# Side-chain substitutions in a nanobody against a DUF1832 protein

## The starting interface

The starting design is a nanobody (VHH) that sits on a mostly helical surface of a DUF1832 domain-containing protein from Gammaproteobacteria. All structures and changes in binding described here come from computation, not measurement. Numbering is sequential along each chain and follows no antibody scheme.

Target: MFPTRIQLSKKTWDRLQFLQTKTRLTPNVLARTAIALALRDTRTATINDTRPEQVHVINRDVLFGDQEKVYEVLIQQFCSEQKVEADYQSIIRSLIDSGLHKMGHVKKLLDLKTFFMADTKG

Starting nanobody: QLQLVESGGGLVQAGGSLRLSCTASGSGVIMGWFRQGPGKEREFVASIRVSGGSTYYVDSVKGRFTISRDNAKNTLYLQMNSLKSEDTAVYYCAAFVIVYGLPPVHWGKGTRVTVSS

Predicted starting complex, target first:
Amino acid sequence: MFPTRIQLSKKTWDRLQFLQTKTRLTPNVLARTAIALALRDTRTATINDTRPEQVHVINRDVLFGDQEKVYEVLIQQFCSEQKVEADYQSIIRSLIDSGLHKMGHVKKLLDLKTFFMADTKG
Amino acid sequence: QLQLVESGGGLVQAGGSLRLSCTASGSGVIMGWFRQGPGKEREFVASIRVSGGSTYYVDSVKGRFTISRDNAKNTLYLQMNSLKSEDTAVYYCAAFVIVYGLPPVHWGKGTRVTVSS
């Protein structure tokens, strides 16, 4: 079960806020997208057990919205595949960081914004 | 647009076997089965990563249930052996497509499994 409060590194939070200025998507939506991208191609995801010294706290229900059970299944499948033994705080932080790295390509960020806007019309 | 159709549900005696199928019009990154028993919330049963075939199971079905997929037919299976009365539920196929959009999961309409004593 995910922890009720998720601790993100200050560096990760600052990057989410920066991406918010570029995409007009909220940090929680961007973080979910990062997790999803990391879980789509698990070959490159690296779990870092190091606890950050400075954190930004986000509640689980803010981070995942009504999608928590979906992300739980995806993360559990990932942990089983990769034989991950780390706690959920470390896993979630690492997946966000891995996905943000994948989102670092400017073209993909613009594509994500357009895709999210088109998908919500349905 | 992604459509999932389950089949293979029915009445079966405890200790028996049943095989569920789910035909999909497309593919997710991960496919899975959930179930909802009488008066209960929908719960996870099993999942499979489409590429590579890695599986994950809830503890209560490990060793009894097997998830598998025929990639050519876009068909997901759940082989259920050693069935127990607590396995009685409507079983739902799920596709976790992981595309940019909400929701990231598509559901079938369910197939009913009843396990009798």

Binder residues I30, F34, F44, F96 and V105 cover a hydrophobic patch formed by target V70, V73 and L74, while binder I98 reaches target A36, R40 and L74. Alongside, binder S47, R49, S54 and Y56 meet a polar face made of target Q76, Q77, S80 and E81. Every substitution is in the binder, and each variant is built on and compared with the incumbent, the best design so far.

## The polar face around target E81

The first variant combines R49E, T55A and G101H. Binder R49 forms a salt bridge with target E81 and a hydrogen bond to the backbone of target L39. T55 grazes target Q77 and S80, and G101 has no consistent partner. The variant is predicted to bind much more weakly, and no reliable pose emerges. Placing a negative charge beside target E81 is a plausible cause, although the substitutions are not tested separately.

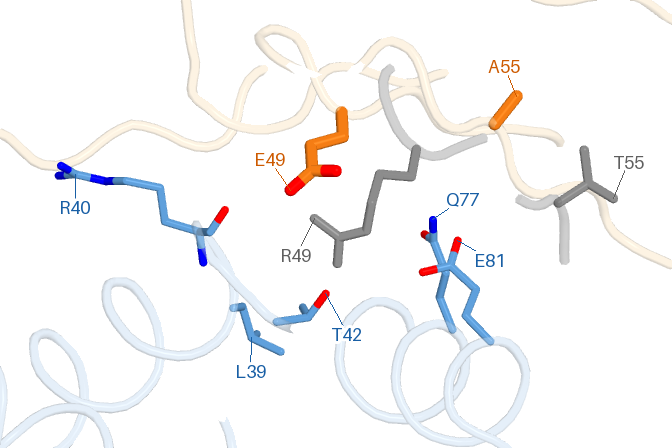
R49E and T55A near target L39, Q77 and E81, with old side chains in gray, new ones in orange and target residues in blue. Each close-up shows one of several predicted models, with close polar atoms joined by dashes; the text goes by what most predictions agree on, which may be fewer bonds.

R49H, Y56T and L102N alter the same arginine, the tyrosine lying against target Q76, Q77 and S80, and a leucine that skims target D119. The modelled interaction gets far weaker, again without a dependable pose. Histidine is shorter than arginine and mostly uncharged, and threonine lacks tyrosine's broad ring, so either could loosen the hold on the polar face.

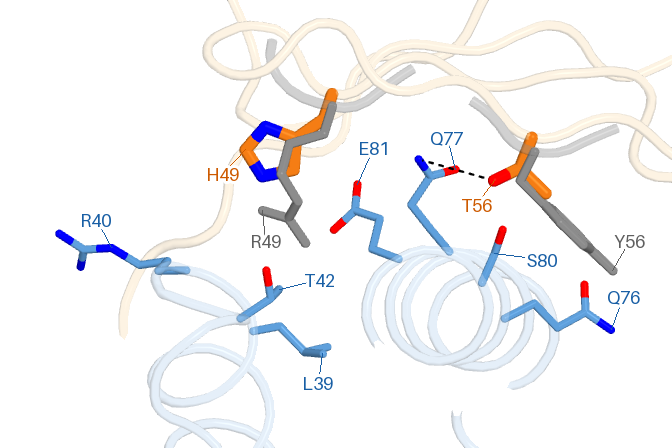
R49H and Y56T with target L39, Q76, Q77, S80 and E81.

## The CDR3 loop and the surface around target L74 and Q77

P103V replaces a proline in the binder's CDR3 loop that only brushes target Q67. It is predicted to be neutral, and the starting design remains the incumbent. V103 makes a backbone hydrogen bond to target Q67 and nestles against V70, Y71 and L74. The contacts look favorable and do not explain the lack of a gain.

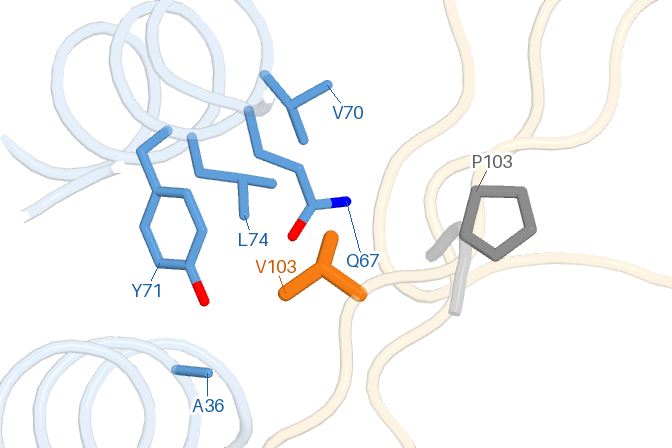
P103V with target Q67, V70, Y71 and L74, the old binder superimposed on the new pose.

Binder S54 rests against target E81 and hydrogen-bonds through its backbone to target Q77. With S54N, predicted binding is essentially unchanged. Asparagine keeps both interactions, as is reasonable when the hydrogen bond needs no particular side chain. Binder V29 and I30 lose contact with target R40 and L74, respectively, at no apparent net cost.

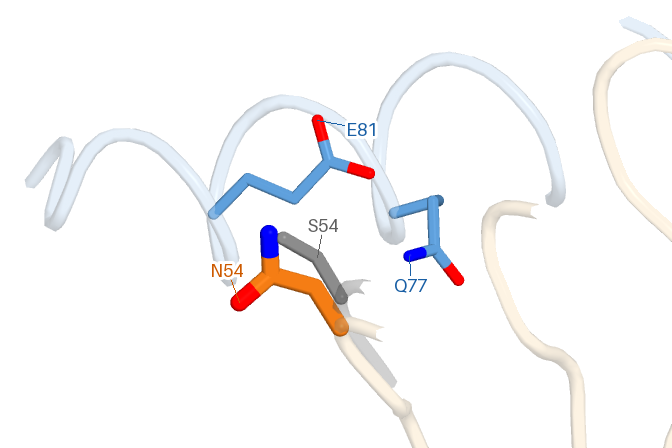
S54N beside target Q77 and E81.

L102E puts a negative charge where leucine lightly touches target D119. The modelled interaction is about as strong as before. The glutamate finds no lasting partner, which suggests that it can remain in solvent.

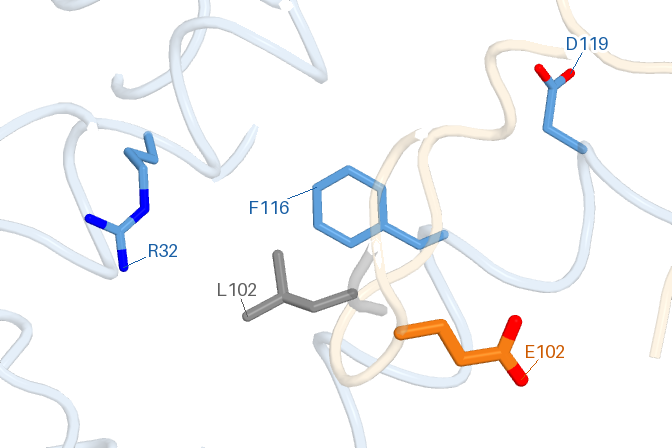
L102E near target R32, F116 and D119.

I30A trims a side chain that leans on target L74 and Q77. The substitution is predicted to be neutral. Alanine scarcely reaches L74, and the pose shifts: binder F96 trades target V70 and V73 for A36 and Y71, binder F34 leaves target V73, and binder S54 gains a hydrogen bond to target E81. This rearrangement may offset the lost bulk.

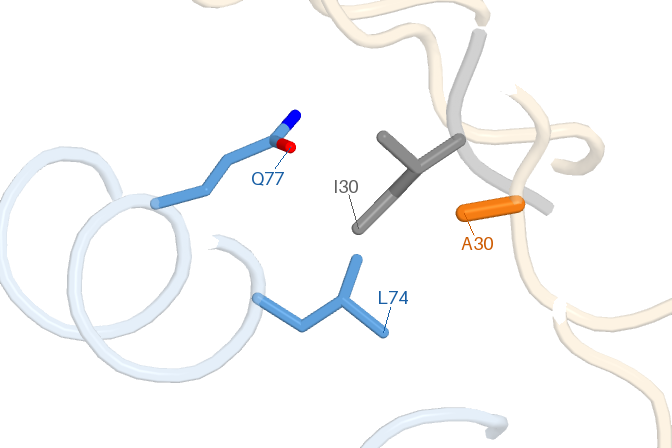
I30A opposite target L74 and Q77.

The next variant carries I48Q, Y100L and G101Y. Binder I48 has marginal contact with target Q77, as Y100 does with target T33, R40, F115 and F116, while G101 has no stable contact. Predicted binding stays about level, and the incumbent stands. Q48 remains peripheral, L100 lies against target T33, L112 and F116, and Y101 meets target K113. Binder E41 gains a salt bridge to target K69, while binder I30 leaves target L74. Added contacts evidently do not guarantee a predicted gain.

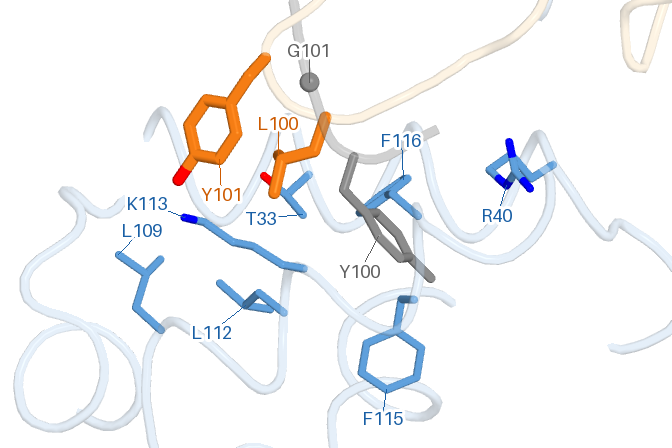
Y100L and G101Y with target T33, L112, K113 and F116.

G52T, Y100N and P103V together replace a glycine with no regular partner, the loosely placed tyrosine, and the proline near target Q67. This variant is predicted to bind more tightly and becomes the incumbent, carrying all three substitutions forward. T52 still has no regular partner, N100 settles against target F115, and V103 again engages target Q67, V70, Y71 and L74. Elsewhere, binder T55 gains a backbone hydrogen bond to target S80, and binder I98 reaches target L39. Because P103V alone is neutral, the benefit probably needs at least one of the other substitutions, with or without the valine.

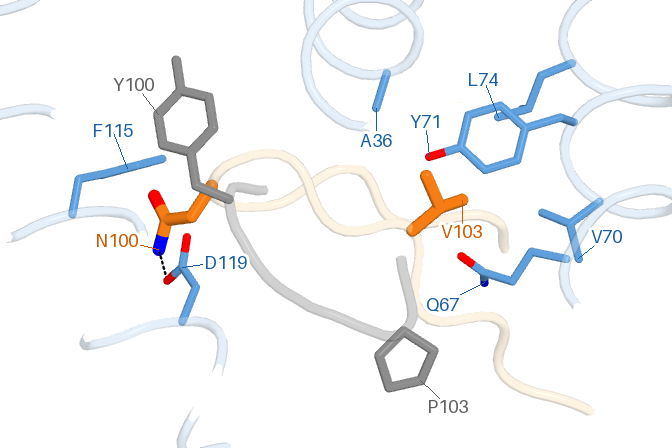
Y100N and P103V among target Q67, V70, Y71, L74 and F115.

## Where the polar face meets the hydrophobic patch

S47D replaces a serine that hydrogen-bonds to target Q77. It is predicted to be strongly deleterious. Aspartate still touches Q77 but makes no hydrogen bond to it, and the bond from binder T55 to target S80 also disappears. A carboxylate cannot donate a hydrogen bond as the hydroxyl can, and its charge is probably costly to bury here.

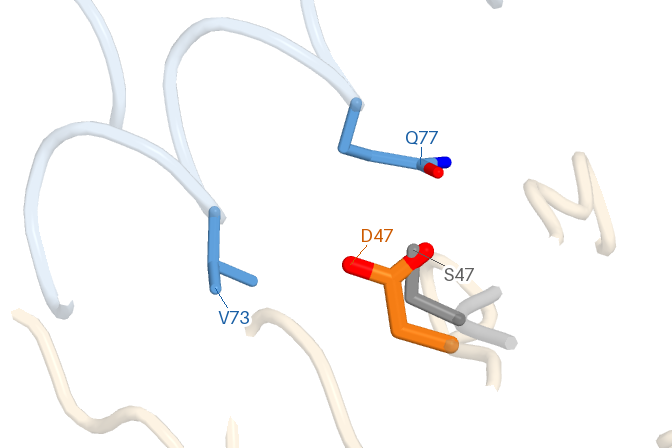
S47D beside target V73 and Q77.

V103F enlarges the valine that contacts target V70, Y71 and L74 and bonds through its backbone to target Q67. The modelled interaction gets weaker, so valine stays. Phenylalanine lies against target A36, L39 and L74, giving up Q67, V70 and Y71. Binder I98 loses target L39, and binder T55 loses its bond to target S80. The ring appears too large for the valine's niche and may intrude on binder I98.

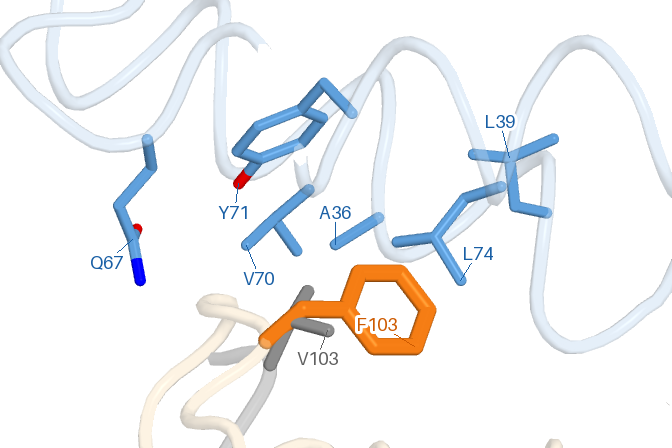
V103F with target A36, L39, Q67, V70, Y71 and L74.

S54I returns to the serine that adjoins target E81 and Q77. This substitution is predicted to be beneficial and is carried into the new incumbent. Isoleucine keeps the same backbone hydrogen bond to Q77 and the same contact with E81, so the partners alone do not explain the gain. Its branched, nonpolar side chain may cover the aliphatic part of E81 or steady the backbone better than either serine or asparagine.

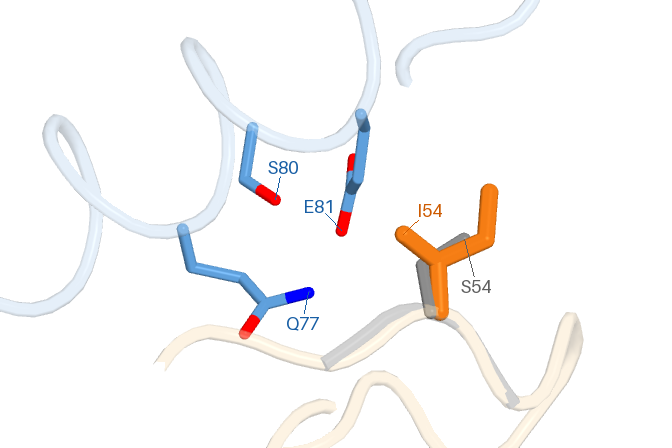
S54I alongside target Q77, S80 and E81.

## The hydrophobic patch and its R40 flank

V29T introduces a hydroxyl into a side chain that rests on target R40. Predicted binding hardly changes, and valine is retained. Threonine makes only glancing contact with R40, consistent with this contact contributing little.

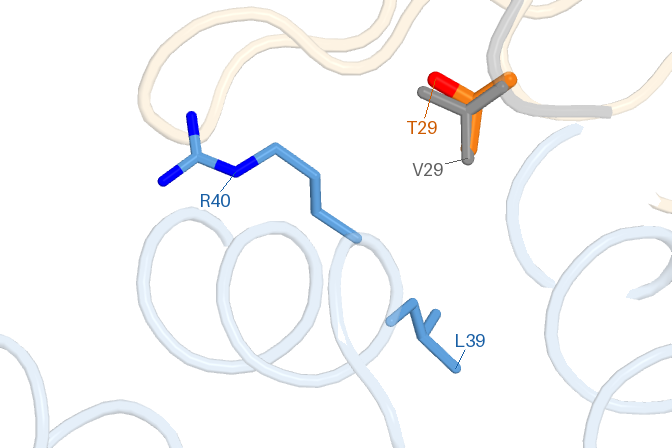
V29T near target L39 and R40.

I30Y, F96R and V99N come as a set. Binder I30 contacts target L74 and Q77, F96 covers target V70, V73 and L74, and V99 lies against target D119. The variant is predicted to bind far more weakly and cannot be placed with confidence. Arginine on a hydrophobic patch is a likely liability, but crowding by the tyrosine or loss of the valine could contribute too.

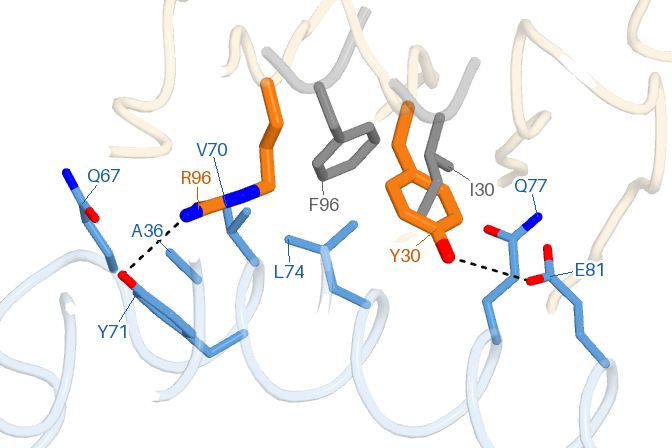
F96R and I30Y with target V70, Y71, L74 and Q77.

## The flanks at target S80 and A36

Y56H puts a smaller aromatic ring in place of the one spanning target Q76, Q77 and S80. The exchange is predicted to be neutral and is not kept. Histidine preserves these contacts and adds a hydrogen bond to S80, while binder T55 loses its own bond to that residue. One bond may simply compensate for the other.

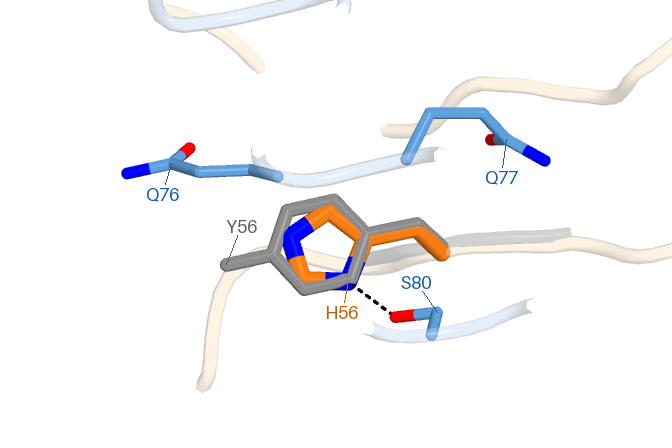
Y56H against target Q76, Q77 and S80.

T55Y, Y56L and G101Y change that same tyrosine, the threonine whose backbone bonds to target S80, and a glycine that now skims target T33, A36, L37, Y71 and F116. The modelled interaction gets much weaker. Y55 only grazes target Q77 and S80, and L56 retains just Q76. Binder V29 loses target R40, and binder R49 loses a hydrogen bond that it makes to the R40 backbone in the incumbent. Meanwhile Y101 meets target T33, L37 and L112, and binder L102 and V103 gain target F115 and A36, respectively. Since G101Y also appears in an earlier neutral variant, uncovering the polar face is the likelier cause, though it is not isolated.

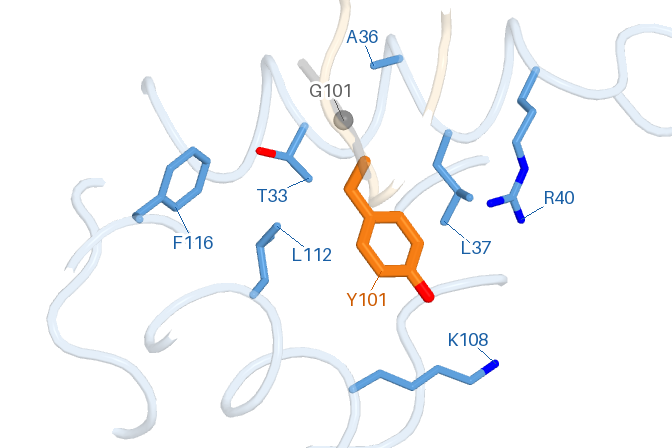
G101Y among target T33, A36, L37, L112 and F116.

I98E places a carboxylate where isoleucine fits against target A36, L39 and R40. The effect is predicted to be severely deleterious. Glutamate forms a salt bridge with R40 but gives up the nonpolar packing. Binder V29 also loses its contact with R40, and binder R49 its bond to the R40 backbone. The new charge pair apparently cannot repay those losses and the cost of stripping water from the glutamate.

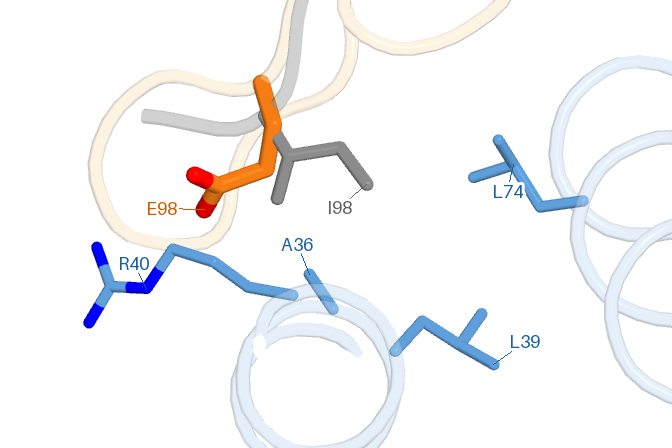
I98E with target A36, L39, R40 and L74.

## The resulting interface

The best design carries G52T, S54I, Y100N and P103V, and is predicted to bind much more tightly than the starting nanobody, with a confidently modelled interface.

Final nanobody: QLQLVESGGGLVQAGGSLRLSCTASGSGVIMGWFRQGPGKEREFVASIRVSTGITYYVDSVKGRFTISRDNAKNTLYLQMNSLKSEDTAVYYCAAFVIVNGLVPVHWGKGTRVTVSS

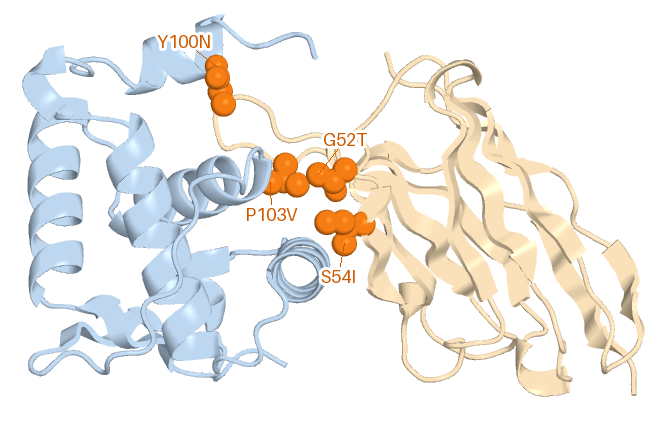
The whole final complex, with the target in pale blue, the binder in pale orange and side chains that differ from the start as orange spheres.

The predictions favor nonpolar cover for target V70, V73 and L74, supplied by binder F34, F44, F96, V103 and V105, with valine preferred over phenylalanine at 103. Binder position 98 does better with a hydrophobic side chain than with an acid, even next to target R40.

On the polar face, they favor a small hydrogen-bond donor at binder position 47 and isoleucine over serine or asparagine at 54. They also support keeping arginine at 49 and an aromatic ring at 56, although the evidence against replacing these residues, or F96, comes from combined substitutions. T52, N100 and V103 are supported as a group, while binder positions 29, 30 and 102 tolerate the single changes tried.

The predictions argue against acids at binder positions 47 and 98, and probably against an acid at 49 or a charge at 96. They also discourage giving up established packing for a new salt bridge or extra contacts at the rim.